# Substitutions in a minibinder against archaeal ATP synthase subunit F

The surface this binder covers is largely hydrophobic: a stretch of β-sheet rich in leucine, with helices on either side. It belongs to subunit F of the archaeal A1A0-type ATP synthase, and the binder is a three-helix design of 92 residues.

Target sequence: MRIIAIGSRVFVTSFQLAGVKGVKVESSAEALAEINKMGDTSDVGLVLLSDDIGKEIRTQLTTLRAKRPIPLIFELPSPGSKKEKVDYRALLKQILGV

Starting binder: SEEELLNFFADYLAEIAEEFSILAEFFKNKEVKDKKKAKLVYNIFSALANQLSSFVKKKKKKTKDKKFKKKAKEFYKEHKDMKKEKKKYKKQ

Modelled complex:
Amino acid sequence: MRIIAIGSRVFVTSFQLAGVKGVKVESSAEALAEINKMGDTSDVGLVLLSDDIGKEIRTQLTTLRAKRPIPLIFELPSPGSKKEKVDYRALLKQILGV
Amino acid sequence: SEEELLNFFADYLAEIAEEFSILAEFFKNKEVKDKKKAKLVYNIFSALANQLSSFVKKKKKKTKDKKFKKKAKEFYKEHKDMKKEKKKYKKQ
């Protein structure tokens, strides 16, 4: 299964530098469209989404997570950002039935 | 400089690698109802953490790896305006 970074130029570029595939988007609508394509026909297991994009579509992400557990969608701060990180341990405990 | 830009991204990626490493270890020995999904999560998080850590390790060693240096020079060349982006994000 693959890992894809979706977000702004600086976000995607940081992961591309380490060899992670990236899809640069210019809007949250583009990000959501890319994620929706990854349903039944994609081998993507994890999406790394810049949190500035993710905050604008959080309702849609919640719906997607409930509907399909794969790909996992993680919202991460961009390089240099001081925004708080989401505690994904709690989310994953719920998803996996811990 | 090129070194400063690489340090900026390496520090960011090291933080992300540590987070996913911790998440991977959390699920490695966890009793879960969906063991297949837990194995998938462990494998994916471990793969990401290892991939990011490998890059960070090469940067920290100041490696003479030609492929790594070439990639870093190409990155700097294509993104020399990233100094502006780094400054913007650092002040947030």
């Amino acid at each position: 299964m693959r890992i894809i970074a979706i977000g702004s130029r600086v976000f995607v570029t940081s992961f591309q530098l380490a060899g992670v595939k990236g899809v640069k988007v210019e809007s949250s609508a583009e990000a959501l469209a890319e994620i929706n394509k990854m349903g039944d026909t994609s081998d993507v297991g994890l999406v790394l989404l810049s949190d500035d994009i993710g905050k604008e579509i959080r309702t849609q992400l919640t719906t997607l997570r409930a509907k399909r557990p794969i790909p996992l969608i993680f919202e991460l701060p961009s390089p240099g950002s001081k925004k708080e990180k989401v505690d994904y341990r709690a989310l994953l405990k719920q998803i996996l039935g811990v | 400089s090129e070194e400063e830009l690489l340090n900026f991204f390496a520090d960011y990626l090291a933080e992300i690698a540590e987070e996913f490493s911790i998440l991977a270890e959390f699920f490695k020995n966890k009793e879960v109802k969906d063991k297949k999904k837990a194995k998938l999560v462990y494998n994916i998080f471990s793969a990401l953490a290892n991939q990011l850590s490998s890059f960070v390790k090469k940067k920290k060693k100041k490696t003479k790896d030609k492929k790594f240096k070439k990639k870093a020079k190409e990155f700097y060349k294509e993104h020399k305006d990233m100094k502006k982006e780094k400054k913007k994000y650092k002040k947030q």

All the structures and changes in binding described here come from computation, not experiment. Each round makes two substitutions in the parent, the best design so far, and they are carried forward only if the prediction improves.

## Round 1: Phe8→Ile and Asp34→Ser

Binder Phe8, in helix 1, rests on target Pro79 and Gly80, while Asp34, in the binder's loop, grazes target Leu96. With both replaced, predicted affinity is higher, and this design becomes the parent.

Ile8 keeps the proline contact and the pose shifts. Binder Tyr12 gains target Phe11 and Leu76, and binder Phe9 trades target Val10 and Leu17 for Phe15. Better seating of these rings may explain the gain, though neither substitution is tested alone.

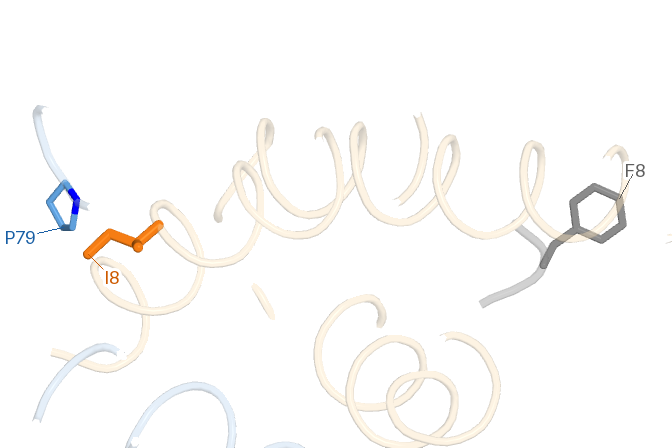
Phe8→Ile beside target Pro79, with the old binder laid onto the new pose, the old side chain gray, the new one orange and the target blue. Here and below, any dashes link polar atoms that lie close in one sampled model; the text follows the consensus of the predictions, so the two can differ.

## Round 2: Phe9→Tyr and Gln51→Met

Binder Phe9 lies against target Ser14, Phe15 and Ala18. Gln51, in binder helix 2, touches target Val20 and hydrogen-bonds to the backbone of target Gly19. Computed binding goes down sharply.

In a shifted pose, Tyr9 touches target Ser14 and Leu17, and Met51 keeps only Val20. Methionine cannot replace the amide's hydrogen bond, and the tyrosine hydroxyl may fit poorly where the plain ring sat.

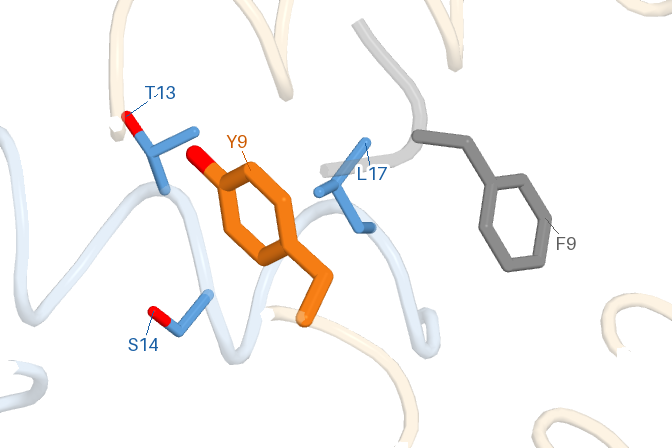
Phe9→Tyr with target Thr13, Ser14 and Leu17, the old binder overlaid on the new pose.

## Round 3: Tyr12→Phe and Phe26→Val

Binder Tyr12 contacts target Phe11, Phe15, Leu76 and Pro77. Farther along helix 1, Phe26 covers target Arg89, Leu92, Lys93 and Leu96. The predicted effect is strongly negative.

Phe12 now meets target Leu48 and Leu76, and Val26 reaches only Leu96. Valine is probably too short to cover the target's C-terminal helix, and the missing hydroxyl may add to the cost.

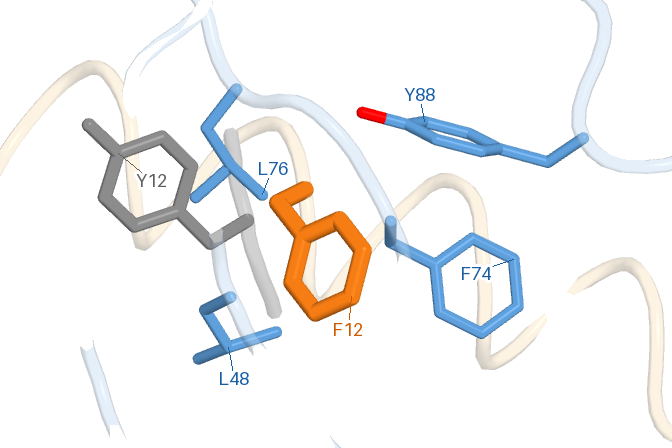
Tyr12→Phe among target Leu48, Phe74, Leu76 and Tyr88, the old binder overlaid on the new pose.

## Round 4: Glu18→Leu and Glu31→Ala

Glu18, in binder helix 1, forms a salt bridge with target Lys85, and the binder's loop residue Glu31 touches target Val98. Predicted affinity is much lower after the change.

Neither new side chain holds a steady target contact. The pose moves, taking binder Phe9 off target Phe15 and binder Tyr12 off target Phe11. Both the lost charge pair and the disturbed aromatic packing could contribute.

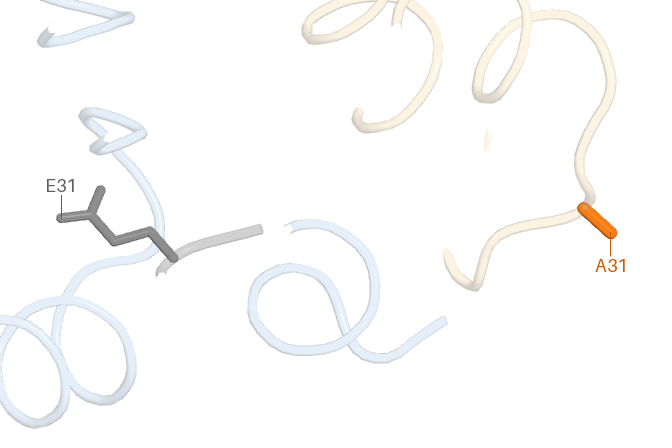
Glu31→Ala, the old binder overlaid on the new pose, with no target residue near enough to draw.

## Round 5: Ile16→Gln and Glu19→Pro

Midway along binder helix 1, Ile16 brushes target Leu76, and Glu19 lies on target Phe74 and Tyr88. This pair is expected to reduce affinity greatly.

Gln16 makes only marginal contacts, Pro19 keeps just Tyr88, and the pose shifts. Proline is the natural suspect because it breaks a helix's backbone hydrogen bonding, although a polar glutamine beside a hydrophobic sheet may also hurt.

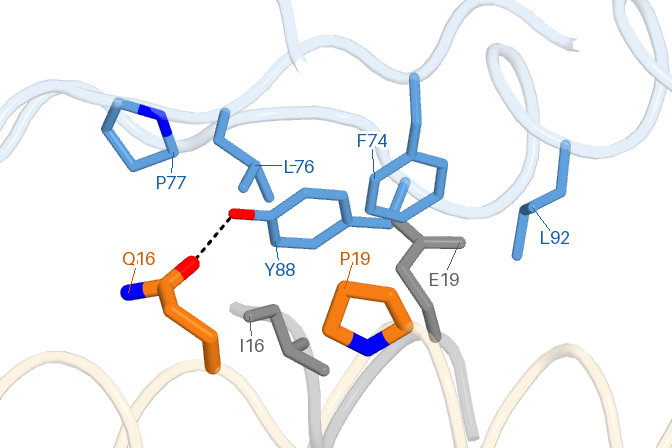
Glu19→Pro and Ile16→Gln near target Phe74, Leu76, Pro77 and Tyr88.

## Round 6: Glu15→Ala and Glu19→Ala

These binder glutamates sit a helical turn apart, Glu15 against target Pro77 and Glu19 against target Phe74 and Tyr88. Computed binding goes up, and both alanines join the parent.

Ala15 touches target Pro77 and Tyr88, Ala19 keeps Phe74, and binder Glu18 and Ile22 also gain contact with Tyr88. Carboxylates are costly to bury against nonpolar groups, so small, helix-friendly alanines plausibly let helix 1 settle more comfortably. Their separate shares are unknown.

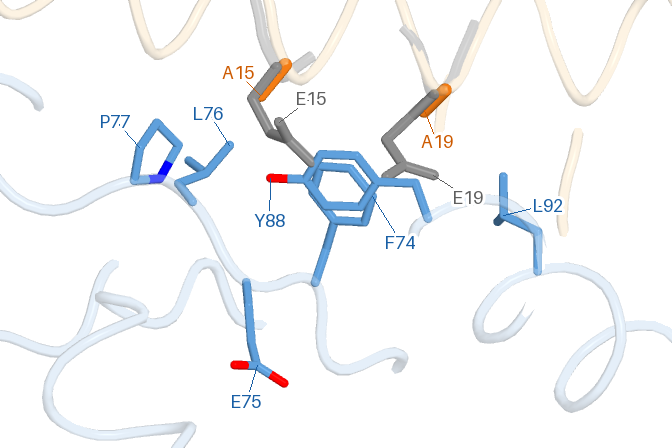
Glu15→Ala and Glu19→Ala facing target Phe74, Pro77 and Tyr88.

## Round 7: Tyr12→Phe and Gln51→Ile

In the new parent, Tyr12 touches target Phe11, Ser14, Phe15, Leu76 and Pro77. Binder Gln51 meets target Ile3 and Val20 and still bonds to the Gly19 backbone. Here the predicted effect is negative.

Phe12 retains all the tyrosine's partners, whereas Ile51 keeps only Ile3. That points toward the lost hydrogen bond at position 51, without ruling out a role for the tyrosine hydroxyl.

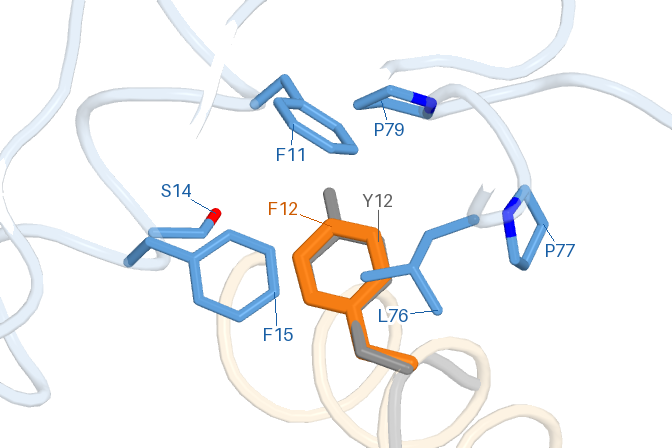
Tyr12→Phe among target Phe11, Ser14, Phe15, Leu76 and Pro77.

## Round 8: Leu23→Trp and Glu25→Gln

Late in binder helix 1, Leu23 sits against target Leu92, and Glu25 forms a salt bridge with target Arg89. The variant's predicted affinity is lower.

Trp23 only skims target Leu92 and Leu96, and Gln25 hydrogen-bonds to the arginine. Binder Val32 and Lys37 both lose target Leu96. The indole may be too bulky to seat, and a neutral amide gives up the charge attraction.

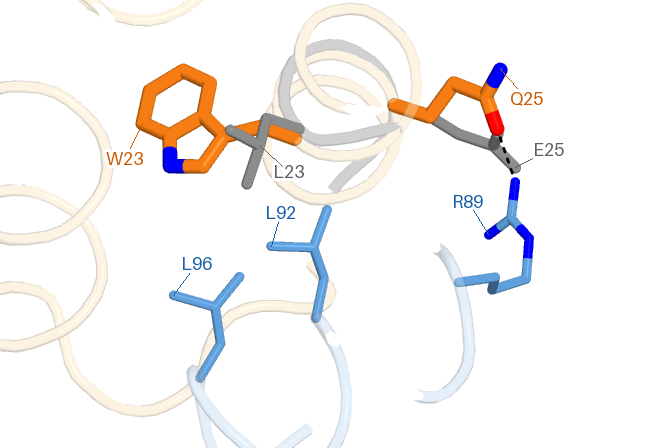
Leu23→Trp and Glu25→Gln beside target Arg89, Leu92 and Leu96.

## Round 9: Phe9→Tyr and Ala47→Gln

Binder Phe9 contacts target Ser14, Phe15 and Ala18, while Ala47 in helix 2 just reaches target Met1 and Ile3. Computed binding goes down.

Gln47 settles on target Ile3, and Tyr9 hydrogen-bonds to the backbone of target Ser14 but leaves Phe15 and Ala18, as in round 2. The new bond apparently does not pay for the lost hydrophobic packing.

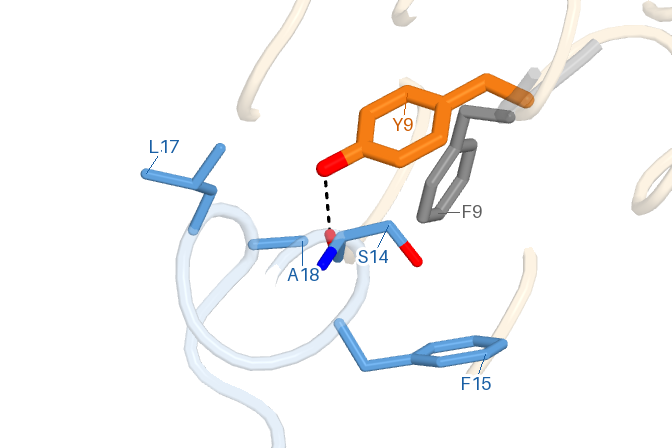
Phe9→Tyr with target Ser14, Phe15, Leu17 and Ala18.

## Round 10: Tyr12→Leu and Leu48→Ser

Binder Tyr12 spans from target Phe11, Ser14 and Phe15 to Leu76 and Pro77. Binder Leu48, in helix 2, covers Ile3, Leu46 and Leu48 of the target's sheet. These substitutions are expected to reduce affinity by a large margin.

Leu12 touches target Phe15, Leu48 and Leu76, while Ser48 retains only target Ile3. Shrinking both side chains probably leaves the hydrophobic center underfilled.

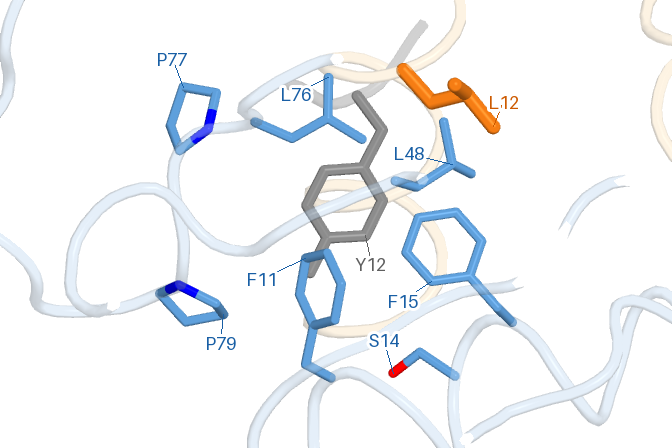
Tyr12→Leu among target Phe11, Phe15, Leu48, Leu76 and Pro77.

## Round 11: Leu23→Phe and Phe45→Ile

Binder Leu23 and Phe45 both contact target Leu92, and Phe45, from helix 2, also meets target Phe74. Predicted affinity comes out lower.

Phe23 touches target Leu96 instead, and Ile45 loses Phe74 and hardly reaches Leu92. Moving the ring from one helix to the other seems to leave that patch poorly covered.

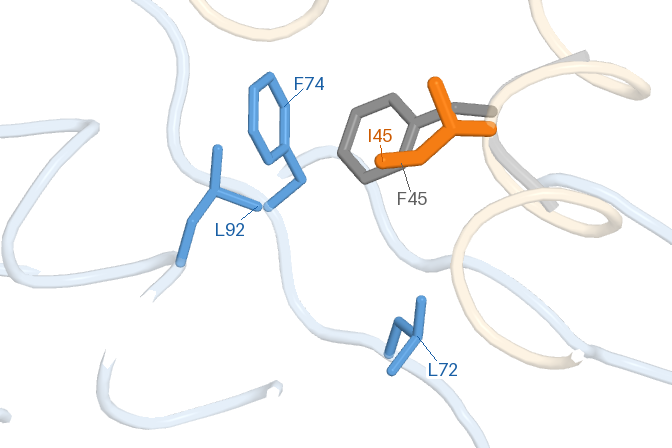
Phe45→Ile near target Leu72, Phe74 and Leu92.

## Round 12: Phe9→Asn and Glu31→Asp

The parent's Phe9 rests on target Ser14, Phe15 and Ala18, and its Glu31 now only grazes target Val98. The pair has a negative predicted effect.

Asp31 makes firmer contact with the valine, but Asn9 manages just a glancing touch on target Ser14. A small polar amide is probably a poor stand-in for the ring.

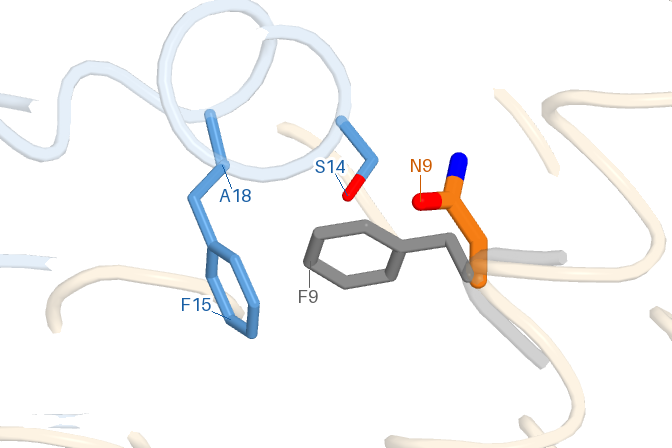
Phe9→Asn beside target Ser14, Phe15 and Ala18.

## Round 13: Leu5→Val and Ile8→Asn

Near the binder's N-terminus, Leu5 touches target Leu17 and Ile8 touches target Pro79. Predicted affinity is essentially unchanged, so the parent stays.

Val5 brushes target Ser14 and Leu17, and Asn8 keeps the proline contact. These edge positions appear tolerant, which suggests that the gain in round 1 does not depend on isoleucine specifically.

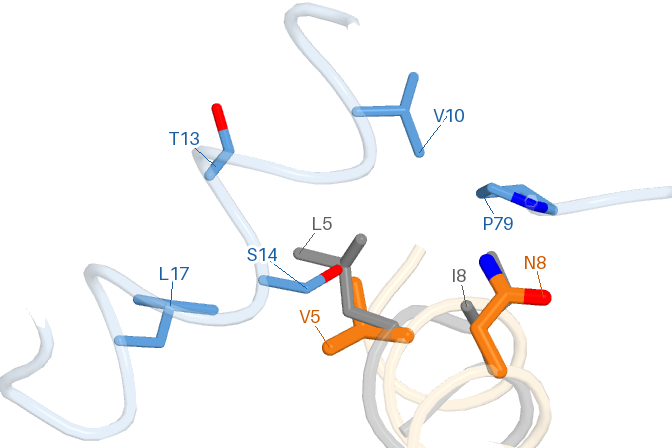
Leu5→Val and Ile8→Asn near target Ser14, Leu17 and Pro79.

## Round 14: Ala19→Leu and Val32→Ser

Binder Ala19 faces target Phe74, and Val32 in the binder's loop leans on target Leu96. With the two substitutions, computed binding goes down.

Leu19 adds target Leu92, but binder Phe45 loses that same residue, and Ser32 only skims target Leu96 and Val98. Leucine may compete with its neighbor for space, while serine weakens a hydrophobic contact.

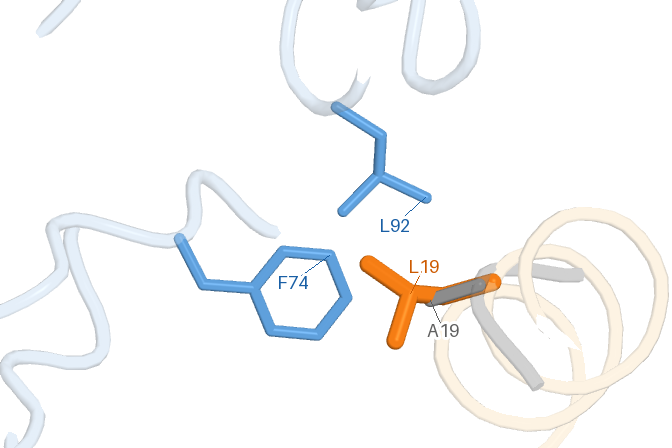
Ala19→Leu with target Phe74 and Leu92.

## Round 15: Phe45→Trp and Leu48→Trp

Binder Phe45 sits on target Phe74 and Leu92, and binder Leu48 on target Ile3, Leu46 and Leu48. Predicted affinity is far lower with the tryptophans.

Trp48 keeps the same partners, but Trp45 loses target Leu92 and binder Gln51 loses target Ile3. These modest changes do not fully explain so large a drop. Two indoles may simply crowd helix 2 against the sheet.

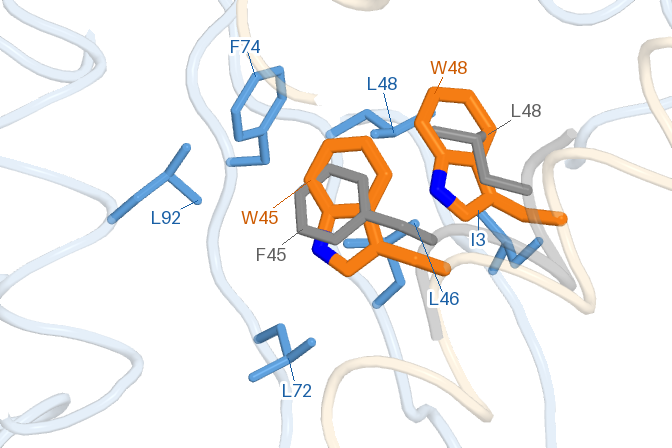
Leu48→Trp and Phe45→Trp over target Ile3, Leu46, Leu48, Phe74 and Leu92.

## Round 16: Lys37→Phe and Val41→Trp

Early in binder helix 2, Lys37 touches target Leu96, and Val41 touches target Leu72 and Leu96. The change is expected to reduce affinity.

Trp41 adds target Ile95, but Phe37 only grazes target Pro69 and Leu96. Binder Leu23 and Val32 lose target Leu92 and Leu96, respectively, so the added bulk probably displaces existing packing.

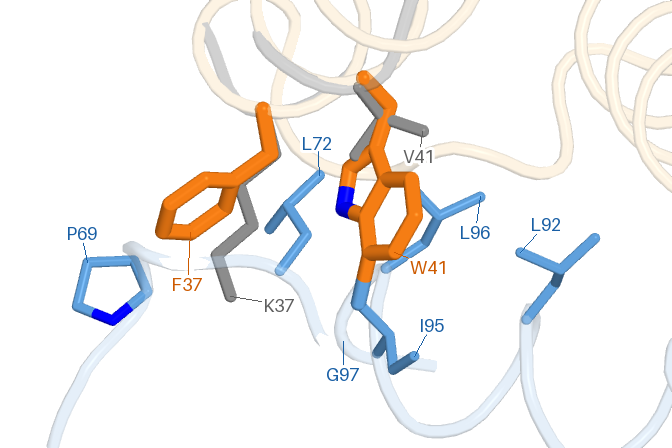
Val41→Trp and Lys37→Phe near target Pro69, Leu72, Ile95 and Leu96.

## Round 17: Glu31→Lys and Glu85→Ala

Binder Glu31 lightly touches target Val98, and Glu85, in binder helix 3, has no stable target contact. Computed binding holds about level, and the parent is retained.

Lys31 lies against the valine, and Ala85 remains off the interface. Neither negative charge seems important, which hints that the predicted loss in round 4 owes more to position 18.

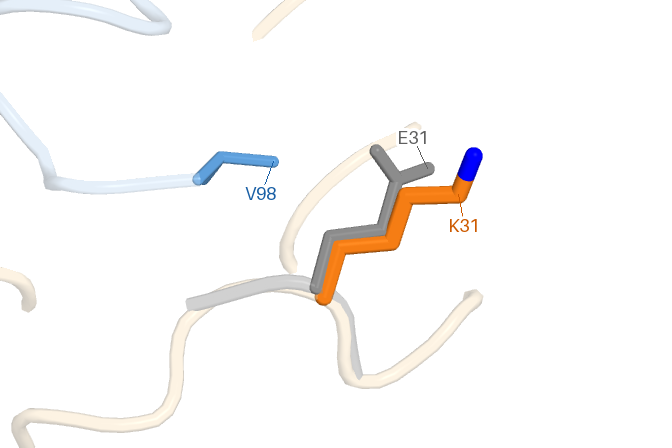
Glu31→Lys beside target Val98.

## Round 18: Phe9→Val and Phe45→Lys

Binder Phe9 covers target Ser14, Phe15 and Ala18, and binder Phe45 covers target Phe74 and Leu92. The predicted effect is large and negative.

The modelled pose is too uncertain to assign new contacts. On chemical grounds, removing both rings and placing a charge against a hydrophobic patch is a plausible cause.

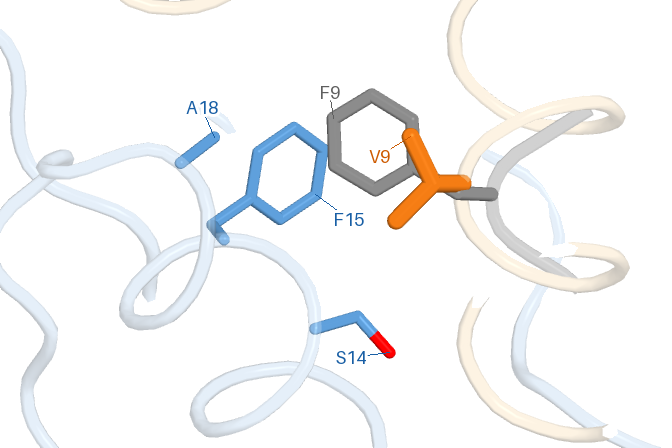
Phe9→Val with target Ser14, Phe15 and Ala18.

## Round 19: Phe9→Leu and Asn43→Ser

Binder Phe9 again starts on target Ser14, Phe15 and Ala18, while Asn43 in helix 2 just reaches target Met1. Computed binding goes down steeply.

Leu9 keeps only target Phe15, and Ser43 retains the faint methionine contact. Hydrophobicity alone may not replace a flat ring, although the contacts do not explain why this pair fares worse than the one containing Asn9.

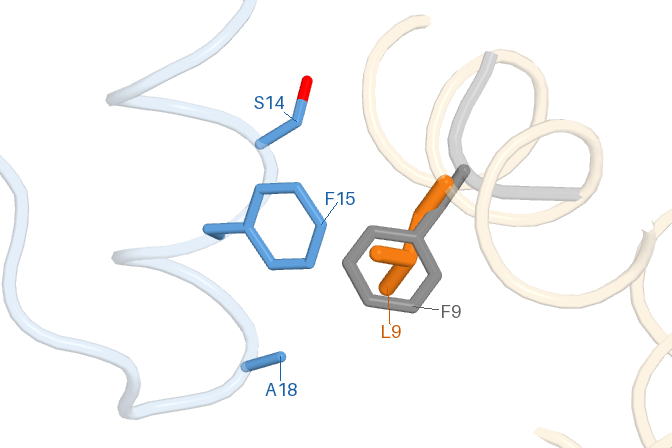
Phe9→Leu against target Ser14, Phe15 and Ala18.

## The final design and what this target wants

The best design is the one from round 6, carrying Phe8→Ile, Glu15→Ala, Glu19→Ala and Asp34→Ser. Its predicted affinity is much higher than the starting binder's, and its interface is modelled with confidence.

Final binder: SEEELLNIFADYLAAIAEAFSILAEFFKNKEVKSKKKAKLVYNIFSALANQLSSFVKKKKKKTKDKKFKKKAKEFYKEHKDMKKEKKKYKKQ

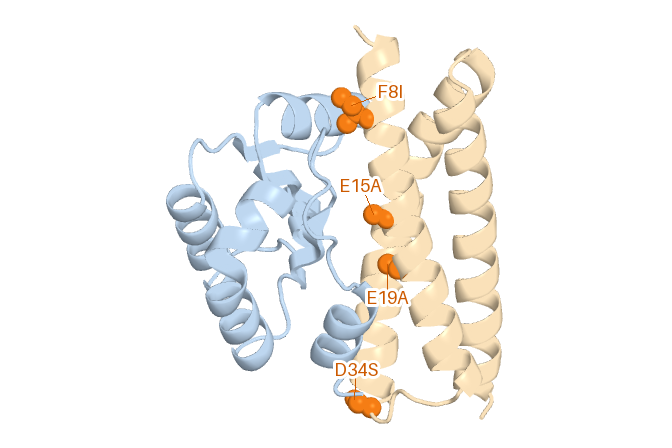
The whole final complex, with the target pale blue, the binder pale orange and the side chains that differ from the start as orange spheres.

The predictions favor a closely fitted hydrophobic face on binder helices 1 and 2, though paired substitutions make each position's preference an inference. Phenylalanine at 9 and tyrosine at 12 suit the area around target Phe15. Phenylalanine at 45 bridges target Phe74 and Leu92, leucine at 48 covers the sheet, and binder Leu23, Phe26 and Val41 hold the target's C-terminal helix. At binder positions 15 and 19, small uncharged alanines are favored.

Around that core, the predictions favor keeping specific polar partners: binder Gln51 for the backbone of target Gly19, binder Glu25 for target Arg89, and probably binder Glu18. Binder positions 5, 8, 31 and 85 look more forgiving.

They argue against charge or proline in the middle of the contact face, against shrinking the main hydrophobic side chains, and against extra bulk where packing is already close. Every variant with tryptophan at binder position 23, 41, 45 or 48 has lower predicted affinity, even when it gains a contact.